# Designing a minibinder for a bacterial DUF2442 protein

On this bacterial DUF2442 domain-containing protein, an exposed beta strand runs beside a patch of nonpolar side chains, with arginines nearby. This is the surface our 65-residue minibinder covers.

Target sequence: MFTELIEISEESLTVTLDDGRALSVPLAWYPRLLAGSQQERENCKLIGDGEGIHWPALDEDISIEGLLAGRRSAESDASLARWLEKRQTQS

Starting binder: QIIVPLPKGILIADPKSKNIALLTWITKDGSVMIIRYDLKKMKTDLTIEELMKKIVKEQVEIFNQ

Predicted starting complex, target first:
Amino acid sequence: MFTELIEISEESLTVTLDDGRALSVPLAWYPRLLAGSQQERENCKLIGDGEGIHWPALDEDISIEGLLAGRRSAESDASLARWLEKRQTQS
Amino acid sequence: QIIVPLPKGILIADPKSKNIALLTWITKDGSVMIIRYDLKKMKTDLTIEELMKKIVKEQVEIFNQ
């Protein structure tokens, strides 16, 4: 199964697969996506021939297998806090 | 419409389309995950009822790990 379409809002991430499934999960499962702008969220590309999704501006990767298994971001609160701090102090 | 309650969610056949099943489940923190199955896009001869039975079996196996 491979990703066919990606739809993102501040509320949810929806991924449509080429096998007839569409998954919707809360965006809050992925705090880096939640912290990003809508433009940064929409700026994504498929990796592994559609088995994964990469967000270059947010340095975030999501596997389709993980998404189907209901896995949230595994990033620690400390790692997320460091990443958020770097975004605010970089210019 | 056909409603199949699951230990952690609900599987529903869409009453307006005989080709669509919705699997909704709620995590312990109150988050909702939704999977929509579209038989017309799946390369299968299953009926909607047969698809729903298959989904129930798969979901029980996944969530009992």

The binder's fourth strand pairs with the target's, with backbone hydrogen bonds from binder I34, R36 and D38 to target S24, A22 and G20, respectively. Binder M33 rests on target L23, V25, W29 and L68, while binder I35 and Y37 lean against target R21.

All structures and binding effects here are computed, and none has been tested experimentally. Each trial mutates the parent sequence, meaning the best binder so far, and is compared with it.

## Trial 1: K41T

What does K41T do to a binder loop lysine that only grazes target T16, D18, D19 and G20?

Result: Predicted affinity is far lower, and the mutation is dropped. No reliable bound arrangement emerges. The lysine's charge may matter near those aspartates despite its light contact.

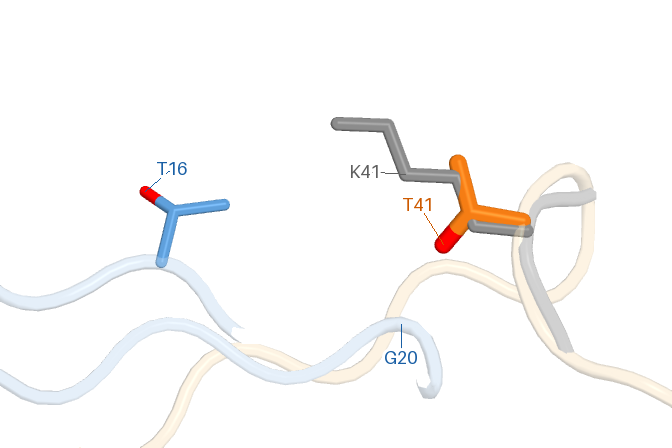
K41T overlaid on the parent's pose near target T16 and G20, with the old side chain gray, the new one orange and target residues blue. Dashes in these pictures mark polar contacts in a single prediction; a bond that most other predictions lack is treated as absent in the text.

## Trial 2: W25E

Binder W25, on the third strand, just brushes target G70. What happens when W25E trades its large ring for an acid?

Result: A predicted gain, and W25E joins the parent sequence. The glutamate has no lasting contact with the target, so the contacts leave the improvement unexplained.

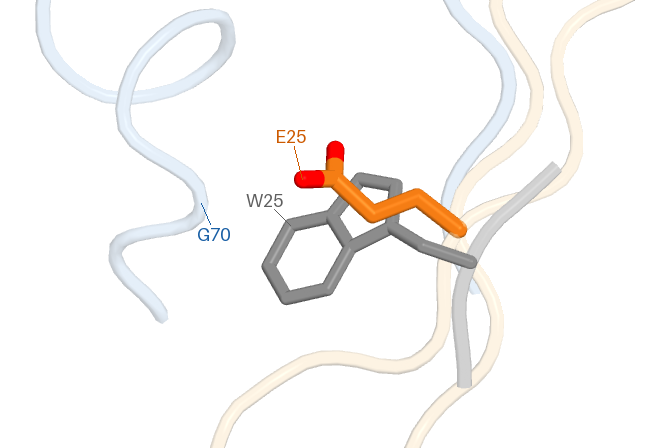
W25E beside target G70.

## Trial 3: M33H/D38L/M42W

Binder M33 sits against target L23, W29 and L68, binder D38 pairs with target G20, and binder M42 skims target D19 and G20. How does M33H/D38L/M42W fare?

Result: The trio is predicted to weaken binding greatly and is discarded. The binder cannot be placed with confidence. A polar histidine on the nonpolar patch is a plausible cause, though either other mutation could contribute.

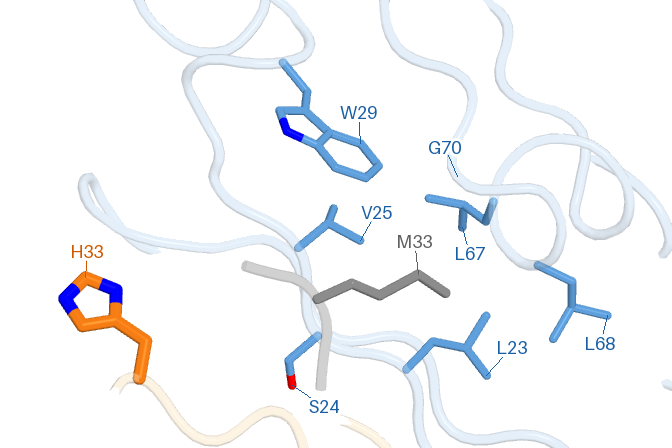
M33H overlaid on the parent's pose among target L23, S24, V25, W29, L67, L68 and G70.

## Trial 4: I35E

On the pairing strand, binder I35 lies against target R21. What if I35E offers that arginine an opposite charge?

Result: Predicted affinity is lower, so isoleucine stays. Binder E35 does form a salt bridge with target R21 and touches target L23. Elsewhere, binder E25 engages target W29 and R72, while binder T27 leaves that tryptophan, S31 loses its hydrogen bond to it, and D29 loses its bridge to target R72. The new charge pairs apparently fail to repay this rearrangement.

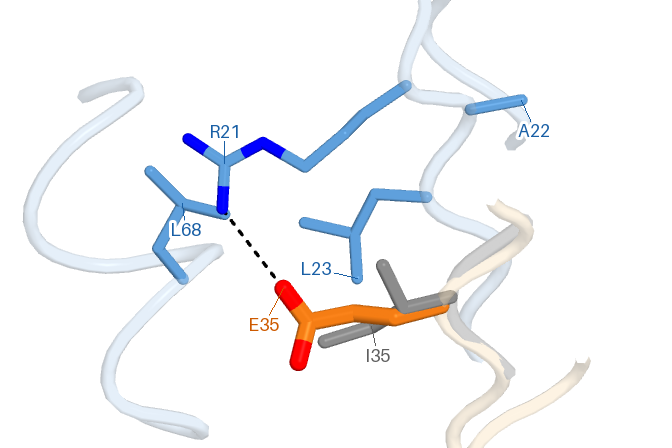
I35E with target R21, A22, L23 and L68.

## Trial 5: S31G/R36K

Binder loop residue S31 touches and hydrogen-bonds to target W29, while binder R36 pairs with target A22. What follows from S31G/R36K?

Result: This variant is expected to be a weaker binder and is set aside. Binder K36 keeps the backbone bond, but G31 hardly reaches target W29. Losing the serine hydroxyl is the likelier cause, although the mutations are not separated here.

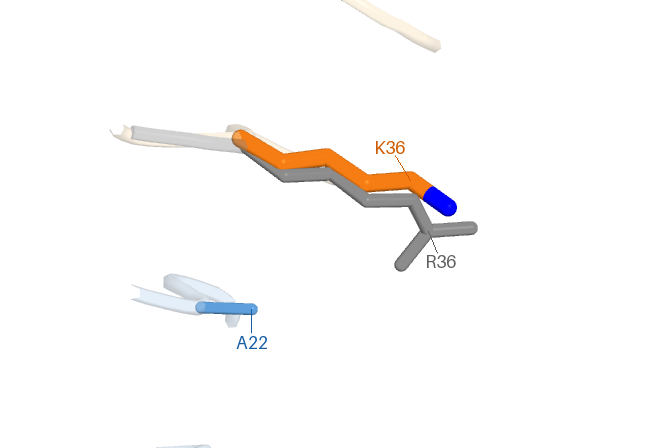
R36K opposite target A22.

## Trial 6: D38N

Binder D38 bonds to target G20 through its backbone. Does removing its charge with D38N matter?

Result: Predicted affinity is about the same, and the parent sequence stands. The backbone bond persists, and binder M33 adds contact with target V25. The charge seems dispensable, as fits an interaction made by the main chain.

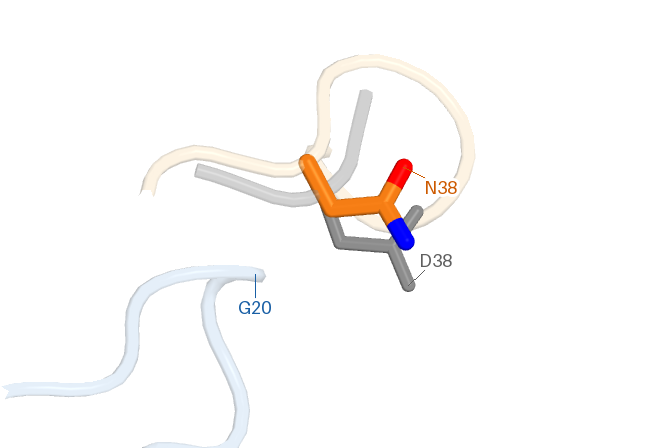
D38N opposite target G20.

## Trial 7: V32W/R36V/K41I

Binder V32 lightly touches target S24, V25 and P26, binder R36 pairs with target A22, and binder K41 hovers by target E4, T16 and D18 through G20. What does the hydrophobic set V32W/R36V/K41I do?

Result: A large predicted loss, and none is kept. Binder W32 makes only glancing contacts, V36 retains the backbone bond, and I41 settles on target G20. Binder T27 loses target W29. Removing two positive charges while adding possibly exposed nonpolar surface may be costly, but no single mutation can be blamed.

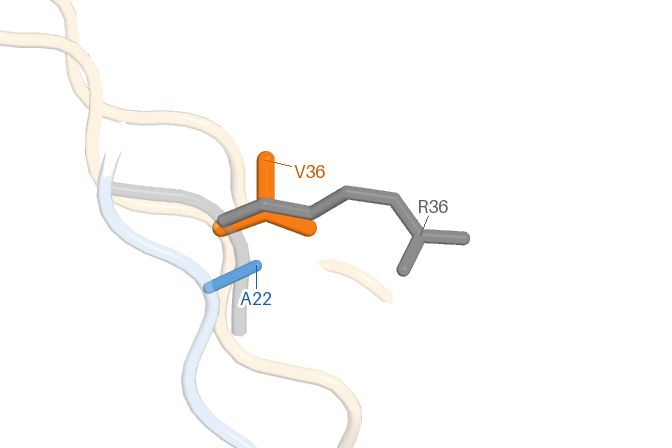
R36V across from target A22.

## Trial 8: I34Y/K41N

Binder I34 pairs with the backbone of target S24, and binder K41 lies at the fringe of the target's acidic residues. How does I34Y/K41N compare?

Result: The pair is predicted to diminish binding sharply and is dropped. Binder Y34 keeps the bond and adds packing against target S24, while binder N41 only brushes target D19 and G20. Given trial 1, the missing lysine is a reasonable suspect, though the tyrosine is not cleared.

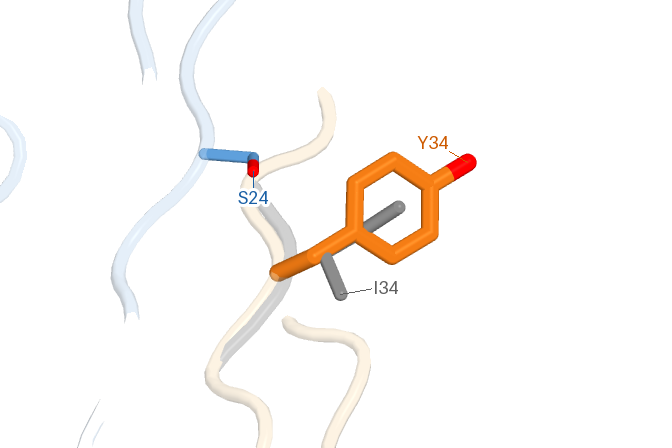
I34Y beside target S24.

## Trial 9: D29E/M42K

In the binder's loops, D29 forms a salt bridge with target R72, and M42 sits loosely by target D19 and G20. What comes of D29E/M42K?

Result: Predicted affinity is much lower, leaving the parent sequence unchanged. The modeled complex is too uncertain to read. Glutamate preserves the charge, so the trouble may be its extra length, the loss of the nonpolar methionine, or both.

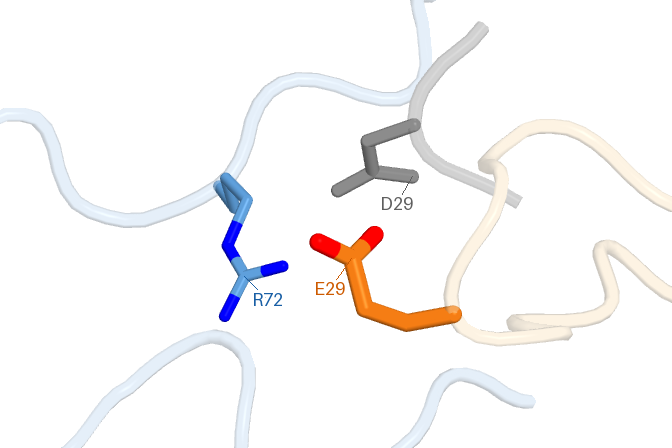
D29E overlaid on the parent's pose near target R72.

## Trial 10: R36L/K41R/M42L

Binder R36 pairs with target A22, while binder K41 and M42 make faint contact around target D19 and G20. Where does R36L/K41R/M42L lead?

Result: A predicted loss, so these mutations are left behind. Binder R41 gains a salt bridge to target E4, and binder L42 meets target G20. However, binder D38 loses its backbone bond, D29 its salt bridge and T27 its contact with target W29. Engaging this loop differently may pull the rest out of position.

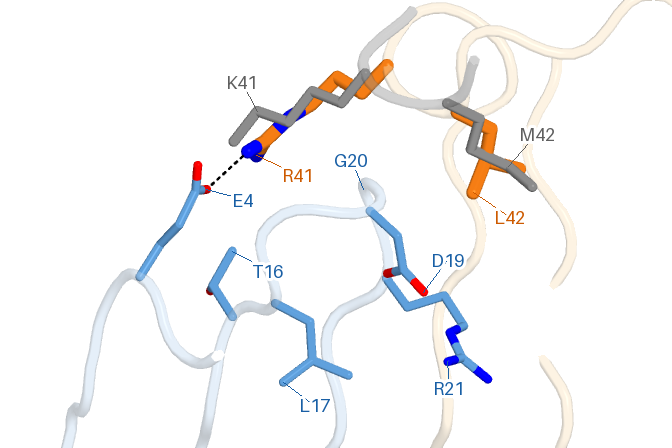
K41R and M42L with target E4, T16, L17, D19, G20 and R21.

## Trial 11: R36N

Binder R36 holds target A22 by the main chain. What happens when R36N alone makes it short and neutral?

Result: Predicted binding is essentially unchanged, and the parent sequence keeps arginine. The backbone bond survives. Binder E25 replaces T27 and S31 in packing against target W29, and binder D29 loses its salt bridge. Neither that bridge nor the binder's arginine appears indispensable.

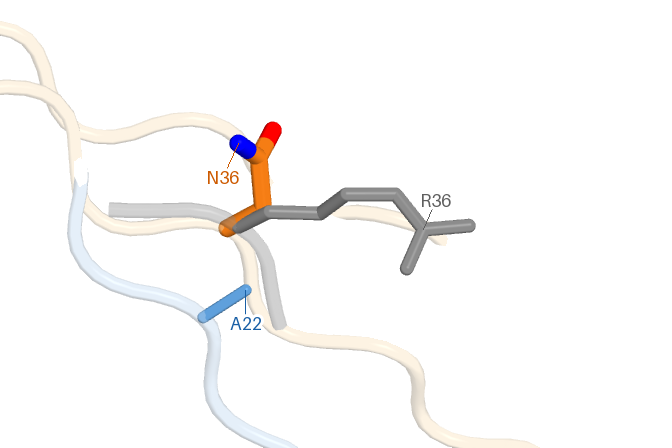
R36N facing target A22.

## Trial 12: P5N/T27P

Binder P5, on the first strand, has no persistent target contact, whereas T27, on the third, rests on target W29. What is the effect of P5N/T27P?

Result: The pair is predicted to strengthen binding, and both mutations enter the parent sequence. Neither new residue steadily touches the target. Instead, binder I26 reaches target W29, binder M33 gains target V25 and binder F63 meets target A69, while S31 and M33 give up some other packing. Moving a proline may reshape the binder and how it sits, but the credit cannot be divided.

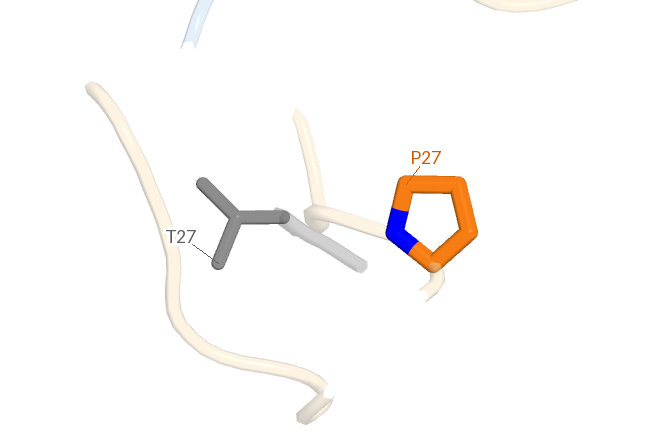
T27P with the old binder overlaid on the new pose, and no target residue near enough to draw.

## Trial 13: S31G/R36K

Binder S31 still hydrogen-bonds to target W29, and binder R36 still pairs with target A22. How does S31G/R36K behave in this new background?

Result: Predicted affinity is far lower, and the pair is again rejected. Binder K36 keeps its bond, but G31 merely grazes target P26. Binder I35 loses target R21, and binder F63 loses target A69 and G70. The serine may steady a loop that helps position the wider interface.

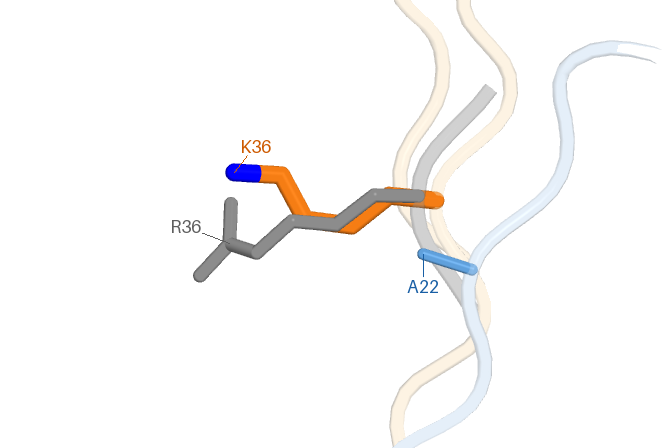
R36K next to target A22.

## Trial 14: I26L/M42K

Binder I26 now lies against target W29, and binder M42 against target G20. What does I26L/M42K change?

Result: The variant is expected to be a much weaker binder and is not retained. It has no dependable placement on the target. M42K also features in trial 9's large loss, which casts suspicion on it, though leucine's different branching could matter too.

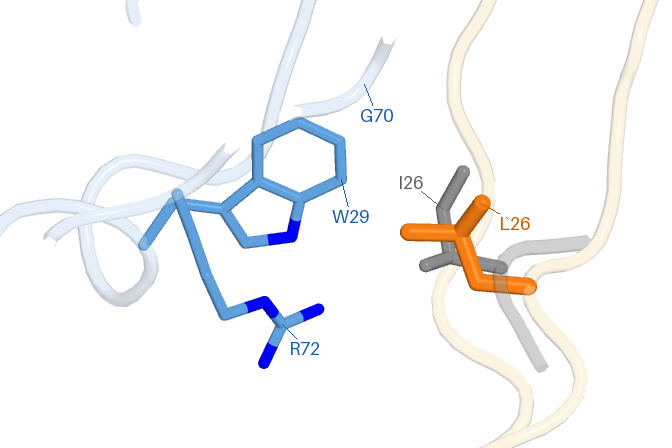
I26L near target W29, G70 and R72.

## Trial 15: I35Y/M42L

With binder I35 touching target R21 and binder M42 touching target G20, how does I35Y/M42L turn out?

Result: A large predicted loss, and the parent sequence stays. No convincing complex forms in the prediction. Tyrosine may be too bulky for the isoleucine's place, but M42L also appears in an earlier loss and could share responsibility.

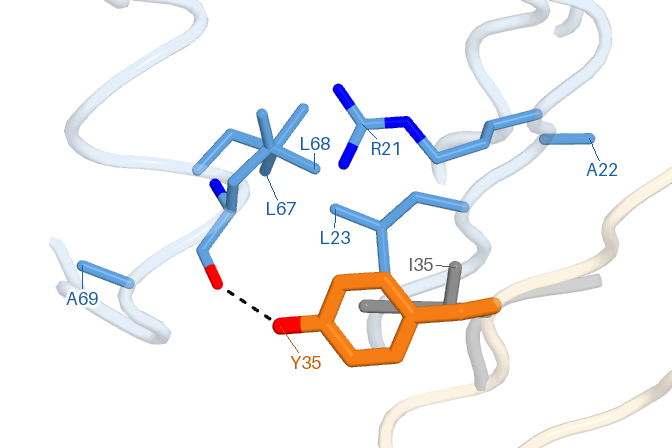
I35Y among target R21, A22, L23, L67, L68 and A69.

## Trial 16: E25F/R36K/I55F

Binder E25 and the binder's helix residue I55 lack stable target contacts, while R36 pairs with target A22. What does E25F/R36K/I55F bring?

Result: The combination is predicted to boost binding and becomes the parent sequence. Neither phenylalanine steadily touches the target, and binder K36 keeps the backbone bond. Binder S31 regains packing on target W29 and adds a hydrogen bond to target R72, and binder M33 gains target L68. Binder I26 and F63 lose target W29 and G70, respectively. The rings may improve the binder's internal packing, though no mutation is isolated. R36K's presence here points further toward S31G as the problem in trials 5 and 13.

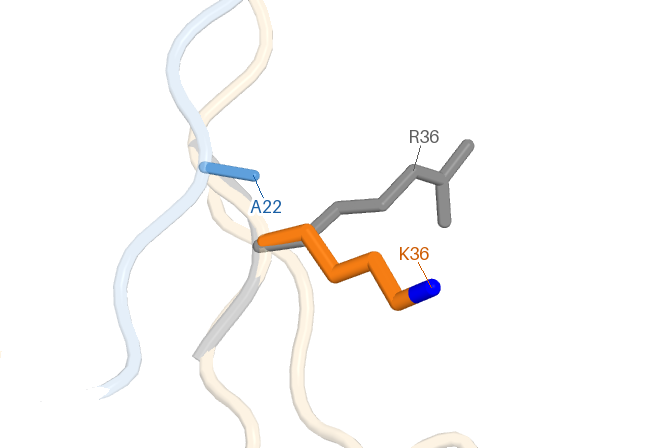
R36K alongside target A22.

## The final design

The best design comes from trial 16 and differs from the start by P5N/W25F/T27P/R36K/I55F. Its predicted affinity is far higher than the starting binder's, and its interface is modeled with confidence.

Final binder: QIIVNLPKGILIADPKSKNIALLTFIPKDGSVMIIKYDLKKMKTDLTIEELMKKFVKEQVEIFNQ

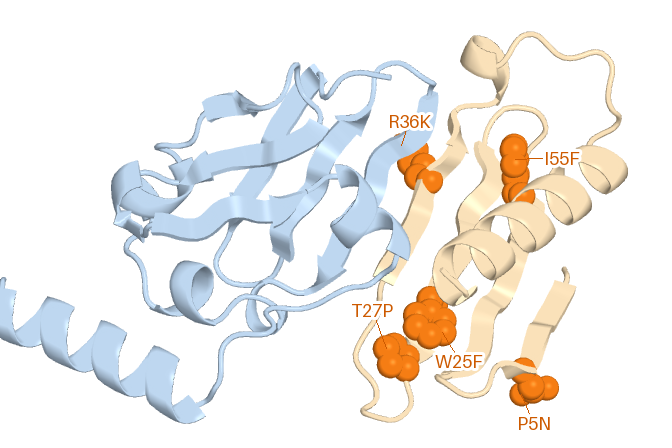
The final complex, with the target pale blue, the binder pale orange and side chains that differ from the start as orange spheres.

## What this target wants from a binder

The predictions favor a strand whose positions 34, 36 and 38 pair with the backbone of target S24, A22 and G20. Side chains there have some freedom: asparagine is tolerated at 36 or 38. Between them, the favored design uses a flexible, nonpolar methionine at 33 to cover target L23, V25, W29, L68 and G70, and isoleucine at 35 against target R21 and L23. Binder Y37 also flanks that arginine.

At one end, the predictions favor a small hydrogen-bonding serine at 31 for target W29 and R72, with binder D29 bridging to the arginine. At the other, they favor binder K41 and M42 over target G20. The binder's helix completes the interface, placing Q59, I62 and F63 by target L68 and A69.

They disfavor glutamate at 35, despite its salt bridge, and threonine at 41. Every other variant that alters binder 31, 33, 35, 41 or 42 also loses predicted affinity, though always with accompanying mutations. The predicted gains come from preserving those side chains and varying the supporting positions around them.